Student: The face of the rat Caskin-1 SH3 domain used here poses a mixed chemical problem: greasy side chains sit beside charged and polar ones, and exposed strand backbone offers hydrogen bonds. A binder has to cover the grease without stranding the polar groups. The binder is a nanobody, a single antibody domain with three variable loops (CDR1 to CDR3).
Target, the Caskin-1 SH3 domain: SAALQVRATKDYCNNYDLTSLNVKAGDIITVLEQHPDGRWKGCIHDNRTGNDRVGYFPSSLGEAIVK
Starting nanobody: QVQLQESGGGLVQPGGSLRLSCAASGSISGAILMGWYRQTPGNQRELVATITSKGLADYADSLKGRFTISRENAENTVYLQMNSLKPEDTAIYYCKYLILIGPTLARAYWGQGTQVTVSS

Predicted structure:
Amino acid sequence: SAALQVRATKDYCNNYDLTSLNVKAGDIITVLEQHPDGRWKGCIHDNRTGNDRVGYFPSSLGEAIVK
Amino acid sequence: QVQLQESGGGLVQPGGSLRLSCAASGSISGAILMGWYRQTPGNQRELVATITSKGLADYADSLKGRFTISRENAENTVYLQMNSLKPEDTAIYYCKYLILIGPTLARAYWGQGTQVTVSS
């Protein structure tokens, strides 16, 4: 399989859950935890700051990156 | 600040094995992802293997089966066991820690690299 990364297929934002990861379509998410309920934890690298944002996103959001 | 020190690189014949180690010093209580990357001249660093703080390991597809990433929780050390080495594995190998610096923010720390050379 590919490395533990997925690409977001659509925007995602949940302002009611401060632990959620705000995501735009096309973002590359490194998967940190895969929970059976489909609530995955991941991180997105921010080239402008050099830091990663960390939070939860729905597993259905991401498609596996083939390479 | 966190400092990472790789060791275990060197010259090895094709088919041989090496075990790389990455020891972290400083505060790493927030480490969430650790891994190994490699770089050949003229190319960007490429992922080799990662392991999460929960022990979930992942590998570049071309390397699966020959390389194994592991970690020792008590010593904050990450290892890369490399078996059946080929000349195309020749590269500088870097370790990386991704460490929380806030509740939803993490920073990457990199080692200085260790050279692996596979040559007959």

Tutor: Number both chains sequentially from their first residue. The greasy target residues include L4, L32 and V54; E33, K41, D52 and R53 carry charge, and N51 is polar. Structures and verdicts alike are computed, not measured, so whether any of these designs really binds is unknown. Each mutant is compared with the incumbent, the best design so far.

Student: Begin with CDR1. The binder's I32 packs against the target's V54. What does I32→L do?

Tutor: This substitution is predicted to boost binding, so L32 is carried forward. The binder's new L32 still covers V54 and also reaches the target's own L32. Leucine and isoleucine are equally greasy, so the likely gain is from shape: the differently branched side chain touches both residues.

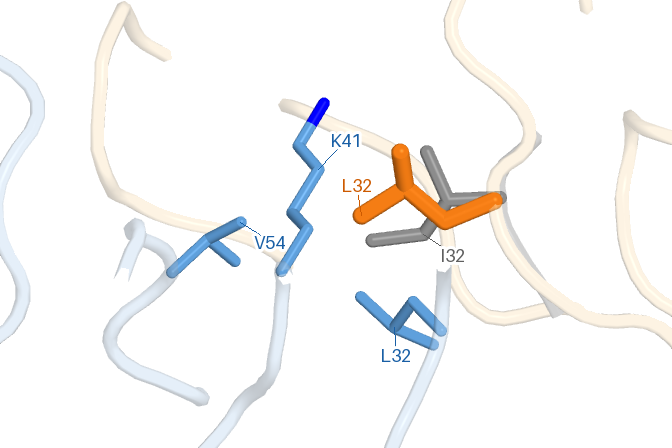
Close-up of I32→L, with the old side chain in gray, the new one in orange and the target's L32, K41 and V54 in blue. The close-ups each come from a single predicted structure, whose polar contacts are dashed; the discussion ignores those that don't recur across predictions.

Student: Next door, the binder's L33 packs on the target's L32. In CDR3, A106 pairs with D52, backbone to backbone. Suppose a mutant combines L33→N with A106→G?

Tutor: Predicted binding is weaker, and the incumbent stays. N33 still touches the target's L32, G106 keeps its backbone hydrogen bond, and the binder's L98 even gains contact with L32. One plausible reason is that polar asparagine is a poorer partner for leucine, but flexible glycine could also be costly, and the pair can't separate them.

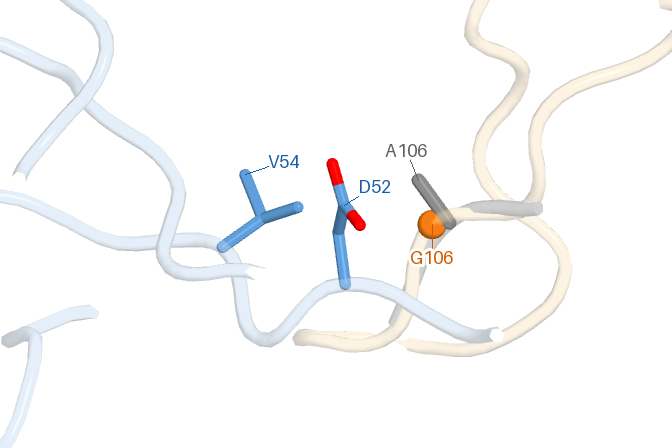
Close-up of A106→G beside the target's D52 and V54.

Student: Now two tyrosines. K54 in CDR2 lies against the target's E33, an opposite charge, and L105 in CDR3 lies against N51. What of K54→Y plus L105→Y?

Tutor: Together they are expected to hurt binding badly, so neither is kept. Y54 remains against E33, while Y105 leaves N51 for R53. Losing the lysine's positive charge beside E33 may contribute, as may the bulkier ring at 105; the shares are unknown.

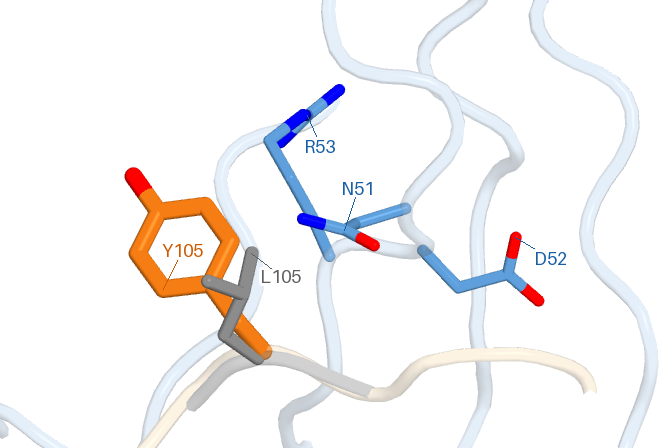
Close-up of L105→Y, with the target's N51, D52 and R53.

Student: Back to the binder's L32, which now touches the target's L32 and V54. Would L32→M, also greasy but unbranched, do as well?

Tutor: No, this mutant is predicted to bind more weakly, and leucine stays. M32 keeps the target's L32 but loses V54. Since this is a single substitution, the effect belongs to this position: greasiness alone isn't enough, and shape seems to matter.

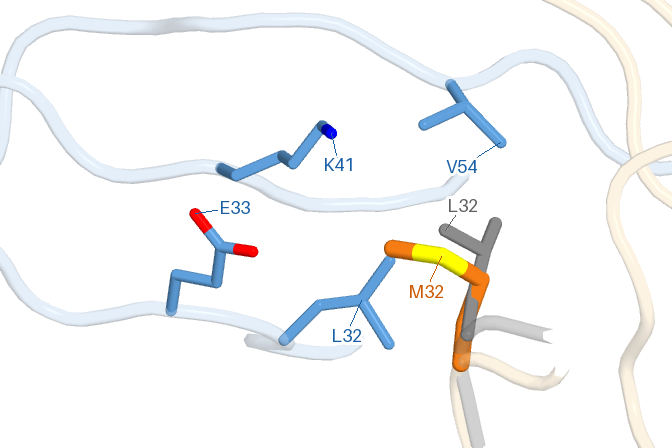
Close-up of L32→M, with the target's L32, E33, K41 and V54.

Student: In CDR3, L98 packs on the target's D52, and A106 pairs with that same residue through its backbone. What about L98→Q with A106→N?

Tutor: Predicted binding is much weaker, so the incumbent holds. The model can't settle on a placement for either new residue, which leaves no contacts to interpret. Both replacements are polar, and A106→N also adds bulk, but which one does the damage is open.

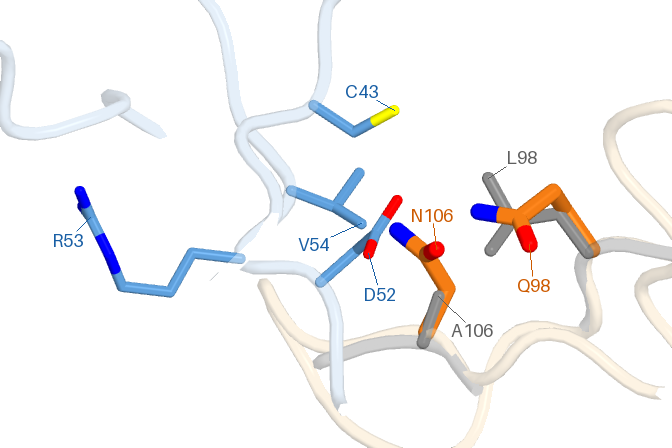
Close-up of L98→Q and A106→N, with the mutant laid onto the earlier design's pose near the target's C43, D52, R53 and V54.

Student: Consider T52→I in CDR2 with T104→D in CDR3. T52 packs on the target's L32, and T104 shares a backbone-to-backbone hydrogen bond with V54.

Tutor: Predicted binding is essentially unchanged, and the incumbent remains. I52 still covers the target's L32, and D104 keeps the backbone bond, which doesn't depend directly on the side chain. The binder's K54 does lose its contact with E33. The even result may reflect the contacts that survive, though opposing effects could also cancel.

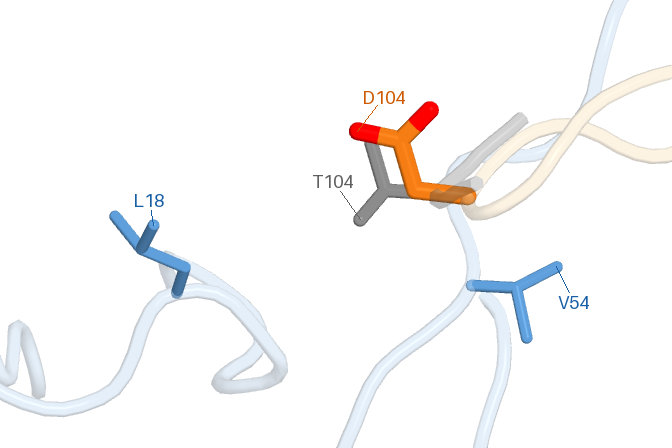
Close-up of T104→D, with the target's L18 and V54.

Student: Try position 33 again, this time with a charge: L33→D, plus L56→Q in CDR2. L33 packs on the target's L32, whereas L56 only grazes L4.

Tutor: That mutant is predicted to diminish binding severely, so both leucines stay. D33 still meets the target's L32, Q56 holds no lasting contact, and the binder's L98 picks up L32. A short, negatively charged side chain suits a greasy leucine poorly, which may explain much of the loss, but L56→Q could share the blame.

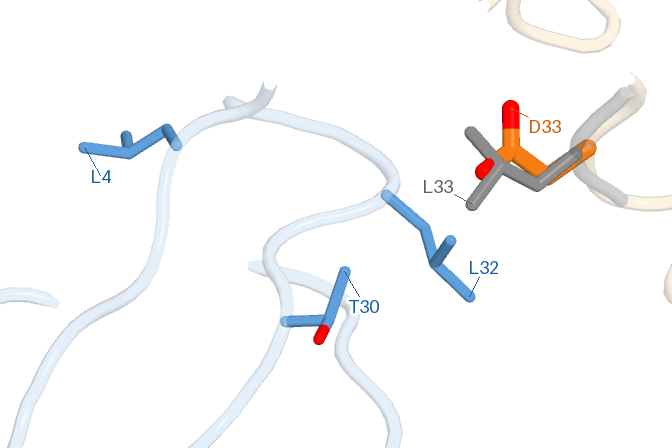
Close-up of L33→D, with the target's L4, T30 and L32.

Student: L98 packs on D52, and R107, also in CDR3, hydrogen-bonds to N51. Could L98→N and R107→Y satisfy those polar target residues better?

Tutor: The prediction says otherwise: binding is much weaker, and the incumbent stands. Yet N98 hydrogen-bonds to D52 as well as packing on it, and Y107 rests on N51. The whole pose shifts, bringing the binder's L56 onto A3 and pairing A57's backbone with S1 and A3. These added contacts don't explain the loss, so a longer contact list is no guarantee.

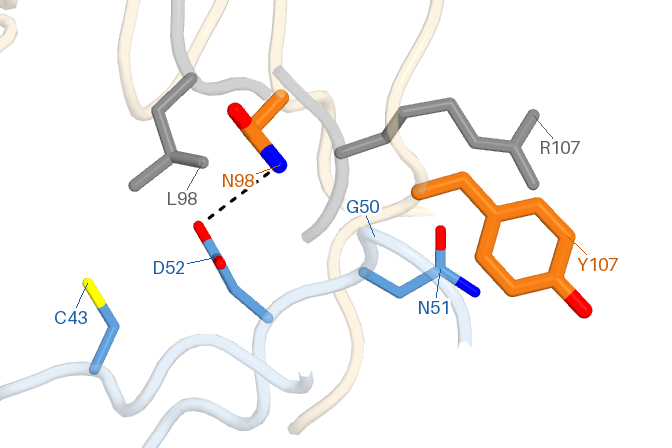
Close-up of L98→N and R107→Y, with the target's C43, G50, N51 and D52.

Student: What happens with I101→V and L105→F? Both old residues are in CDR3 and face the target's N51, I101 only lightly and L105 more fully.

Tutor: Predicted binding is weaker, so neither is adopted. V101 loses its slight contact, and F105 moves to R53, just as tyrosine did there. An aromatic ring may be too large to stay against N51, although I101→V is a possible contributor.

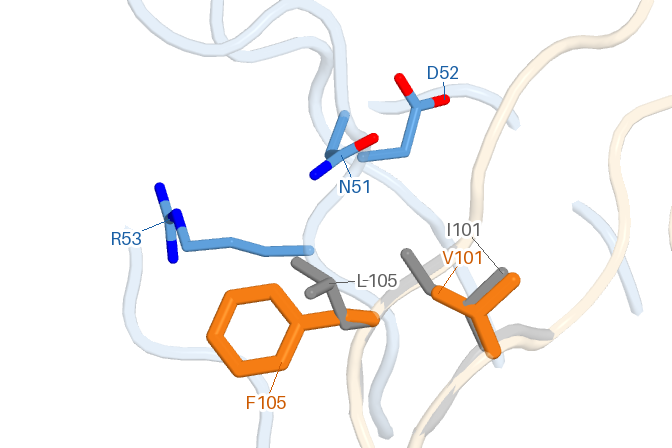
Close-up of I101→V and L105→F, with the target's N51, D52 and R53.

Student: L56 makes only that faint contact with the target's L4. Does trimming it, L56→V, matter by itself?

Tutor: Hardly at all: predicted binding is about the same, and L56 is retained. V56 has no steady contact with the target. A shorter greasy side chain gives up little here, probably because there was little to lose.

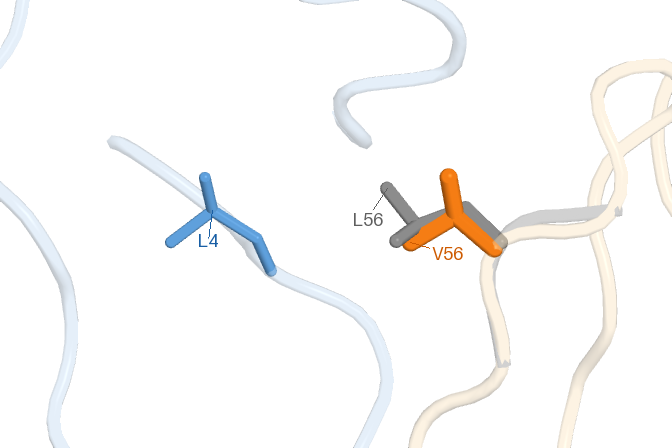
Close-up of L56→V, with the target's L4.

Student: Y59, near the end of CDR2, has no steady target contact. What about Y59→H?

Tutor: This one is also predicted to be neutral, so tyrosine stays. H59 makes no steady contact either. Its neighbor D58 gains a salt bridge with the target's K67, but that brings no predicted benefit, and the contacts don't say why.

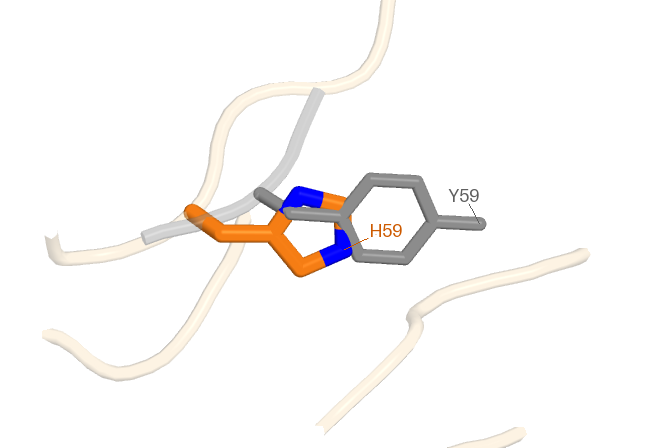
Close-up of Y59→H, where no target residue is close enough to be drawn.

Student: Position 105 once more: L105, packed on N51, becomes proline. How does L105→P fare alone?

Tutor: It is expected to hurt binding badly, and leucine remains. The model finds no dependable placement for P105. Proline is rigid and restricts the backbone, so it may disturb the loop shape that this stretch of CDR3 needs.

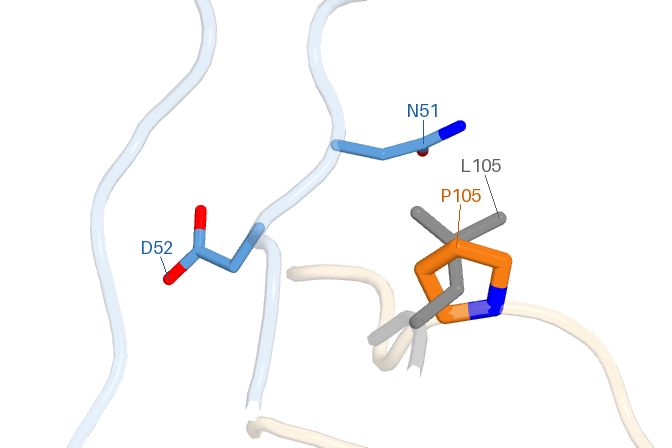
Close-up of L105→P, with the mutant laid onto the earlier design's pose near the target's N51 and D52.

Student: Now a positive charge at 33: L33→R, joined by A57→I in CDR2. L33 packs on the target's L32, and A57 has no steady contact.

Tutor: Here predicted binding is stronger, and both substitutions enter the incumbent. R33 covers the target's T30 as well as L32. Elsewhere, the binder's T52 side chain hydrogen-bonds to the backbone of L32, and L56 reaches Q34. Arginine's long carbon chain can lie along leucine while its charged end stays among polar surroundings, a likely help, but I57 makes no steady contact and its share is unknown.

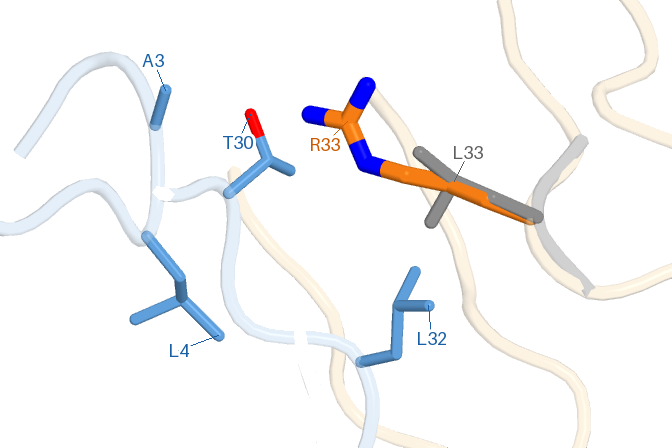
Close-up of L33→R, with the target's A3, L4, T30 and L32.

Student: In CDR3, L100 packs on V54, while A108 touches nothing steadily. What does L100→Y with A108→S do?

Tutor: The pair is predicted to boost binding, so it too is carried forward. Y100 still packs on V54 and adds a hydrogen bond to K41. Tyrosine offers both a greasy ring and a polar hydroxyl, which fits this mixed spot. S108 gains no steady contact, though its effect isn't tested separately.

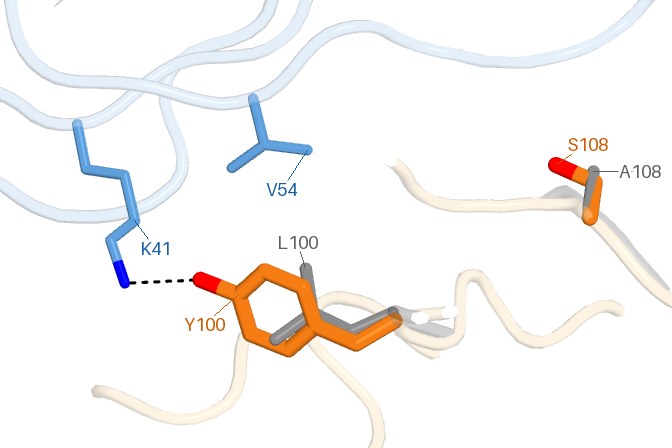
Close-up of L100→Y and A108→S, with the target's K41 and V54.

Student: And a smaller greasy residue at 105, where leucine packs on N51: L105→V?

Tutor: Predicted binding barely moves, so the incumbent keeps leucine. V105 still rests on N51. A compact, greasy side chain seems to be enough here.

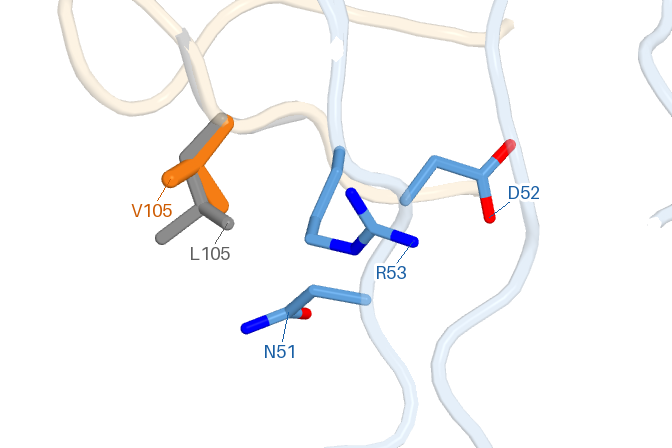
Close-up of L105→V, with the target's N51, D52 and R53.

Student: Finally, D58→T with A106→K. D58 in CDR2 packs on the target's S1 and L4; A106 holds its backbone hydrogen bond with D52.

Tutor: Predicted binding is much weaker, and the incumbent survives. Neither T58 nor K106 gets a reliable placement. Lysine is far bulkier than alanine, which may be hard to fit, but losing D58's charge could matter as well.

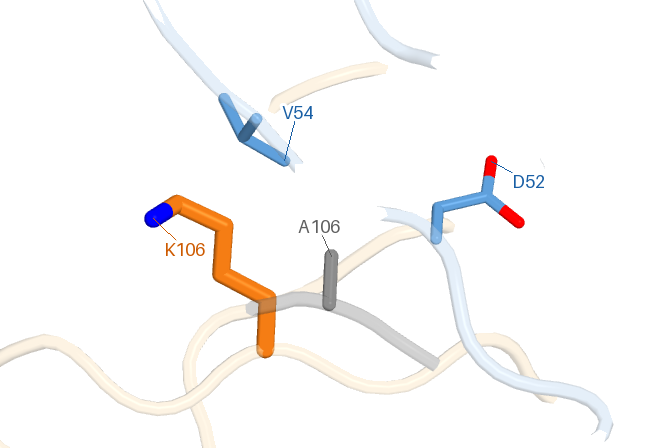
Close-up of A106→K, with the mutant laid onto the earlier design's pose near the target's D52 and V54.

Student: So which design is the overall best?

Tutor: It is the incumbent carrying I32→L, L33→R, A57→I, L100→Y and A108→S, with predicted binding far stronger than the starting nanobody's.
Final nanobody: QVQLQESGGGLVQPGGSLRLSCAASGSISGALRMGWYRQTPGNQRELVATITSKGLIDYADSLKGRFTISRENAENTVYLQMNSLKPEDTAIYYCKYLIYIGPTLARSYWGQGTQVTVSS

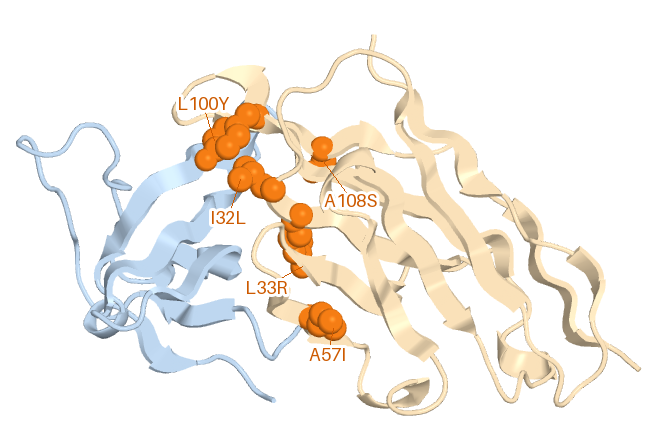
The whole final complex, with the target in pale blue, the binder in pale orange and the side chains that differ from the start as orange spheres.

Student: What, then, does this target want from a binder?

Tutor: The predictions favor a greasy core with polar partners around it. In CDR1, position 32 wants leucine, which spans the target's L32 and V54 better than isoleucine or methionine. Position 33 favors a long side chain that can cover L32 and reach T30; arginine looks best, while short polar or acidic residues look risky, though every test there came paired.

In CDR2, keeping K54 opposite E33 and D58 near S1 and L4 is prudent, not proven. Position 56 tolerates a smaller greasy residue.

In CDR3, Y100 appears to suit V54 and K41 together. Position 105 wants a compact aliphatic residue against N51: leucine and valine are about equal, proline is to be avoided, and aromatics look unfavorable. Small A106 supports the backbone bond to D52, and every mutant that replaces it scores worse, always with a second change. L98 and R107 are best left alone on the same cautious grounds. T104 works through its backbone, so its side chain may be freer to vary. Above all, a new contact is worth having only if the rest of the interface stays in place.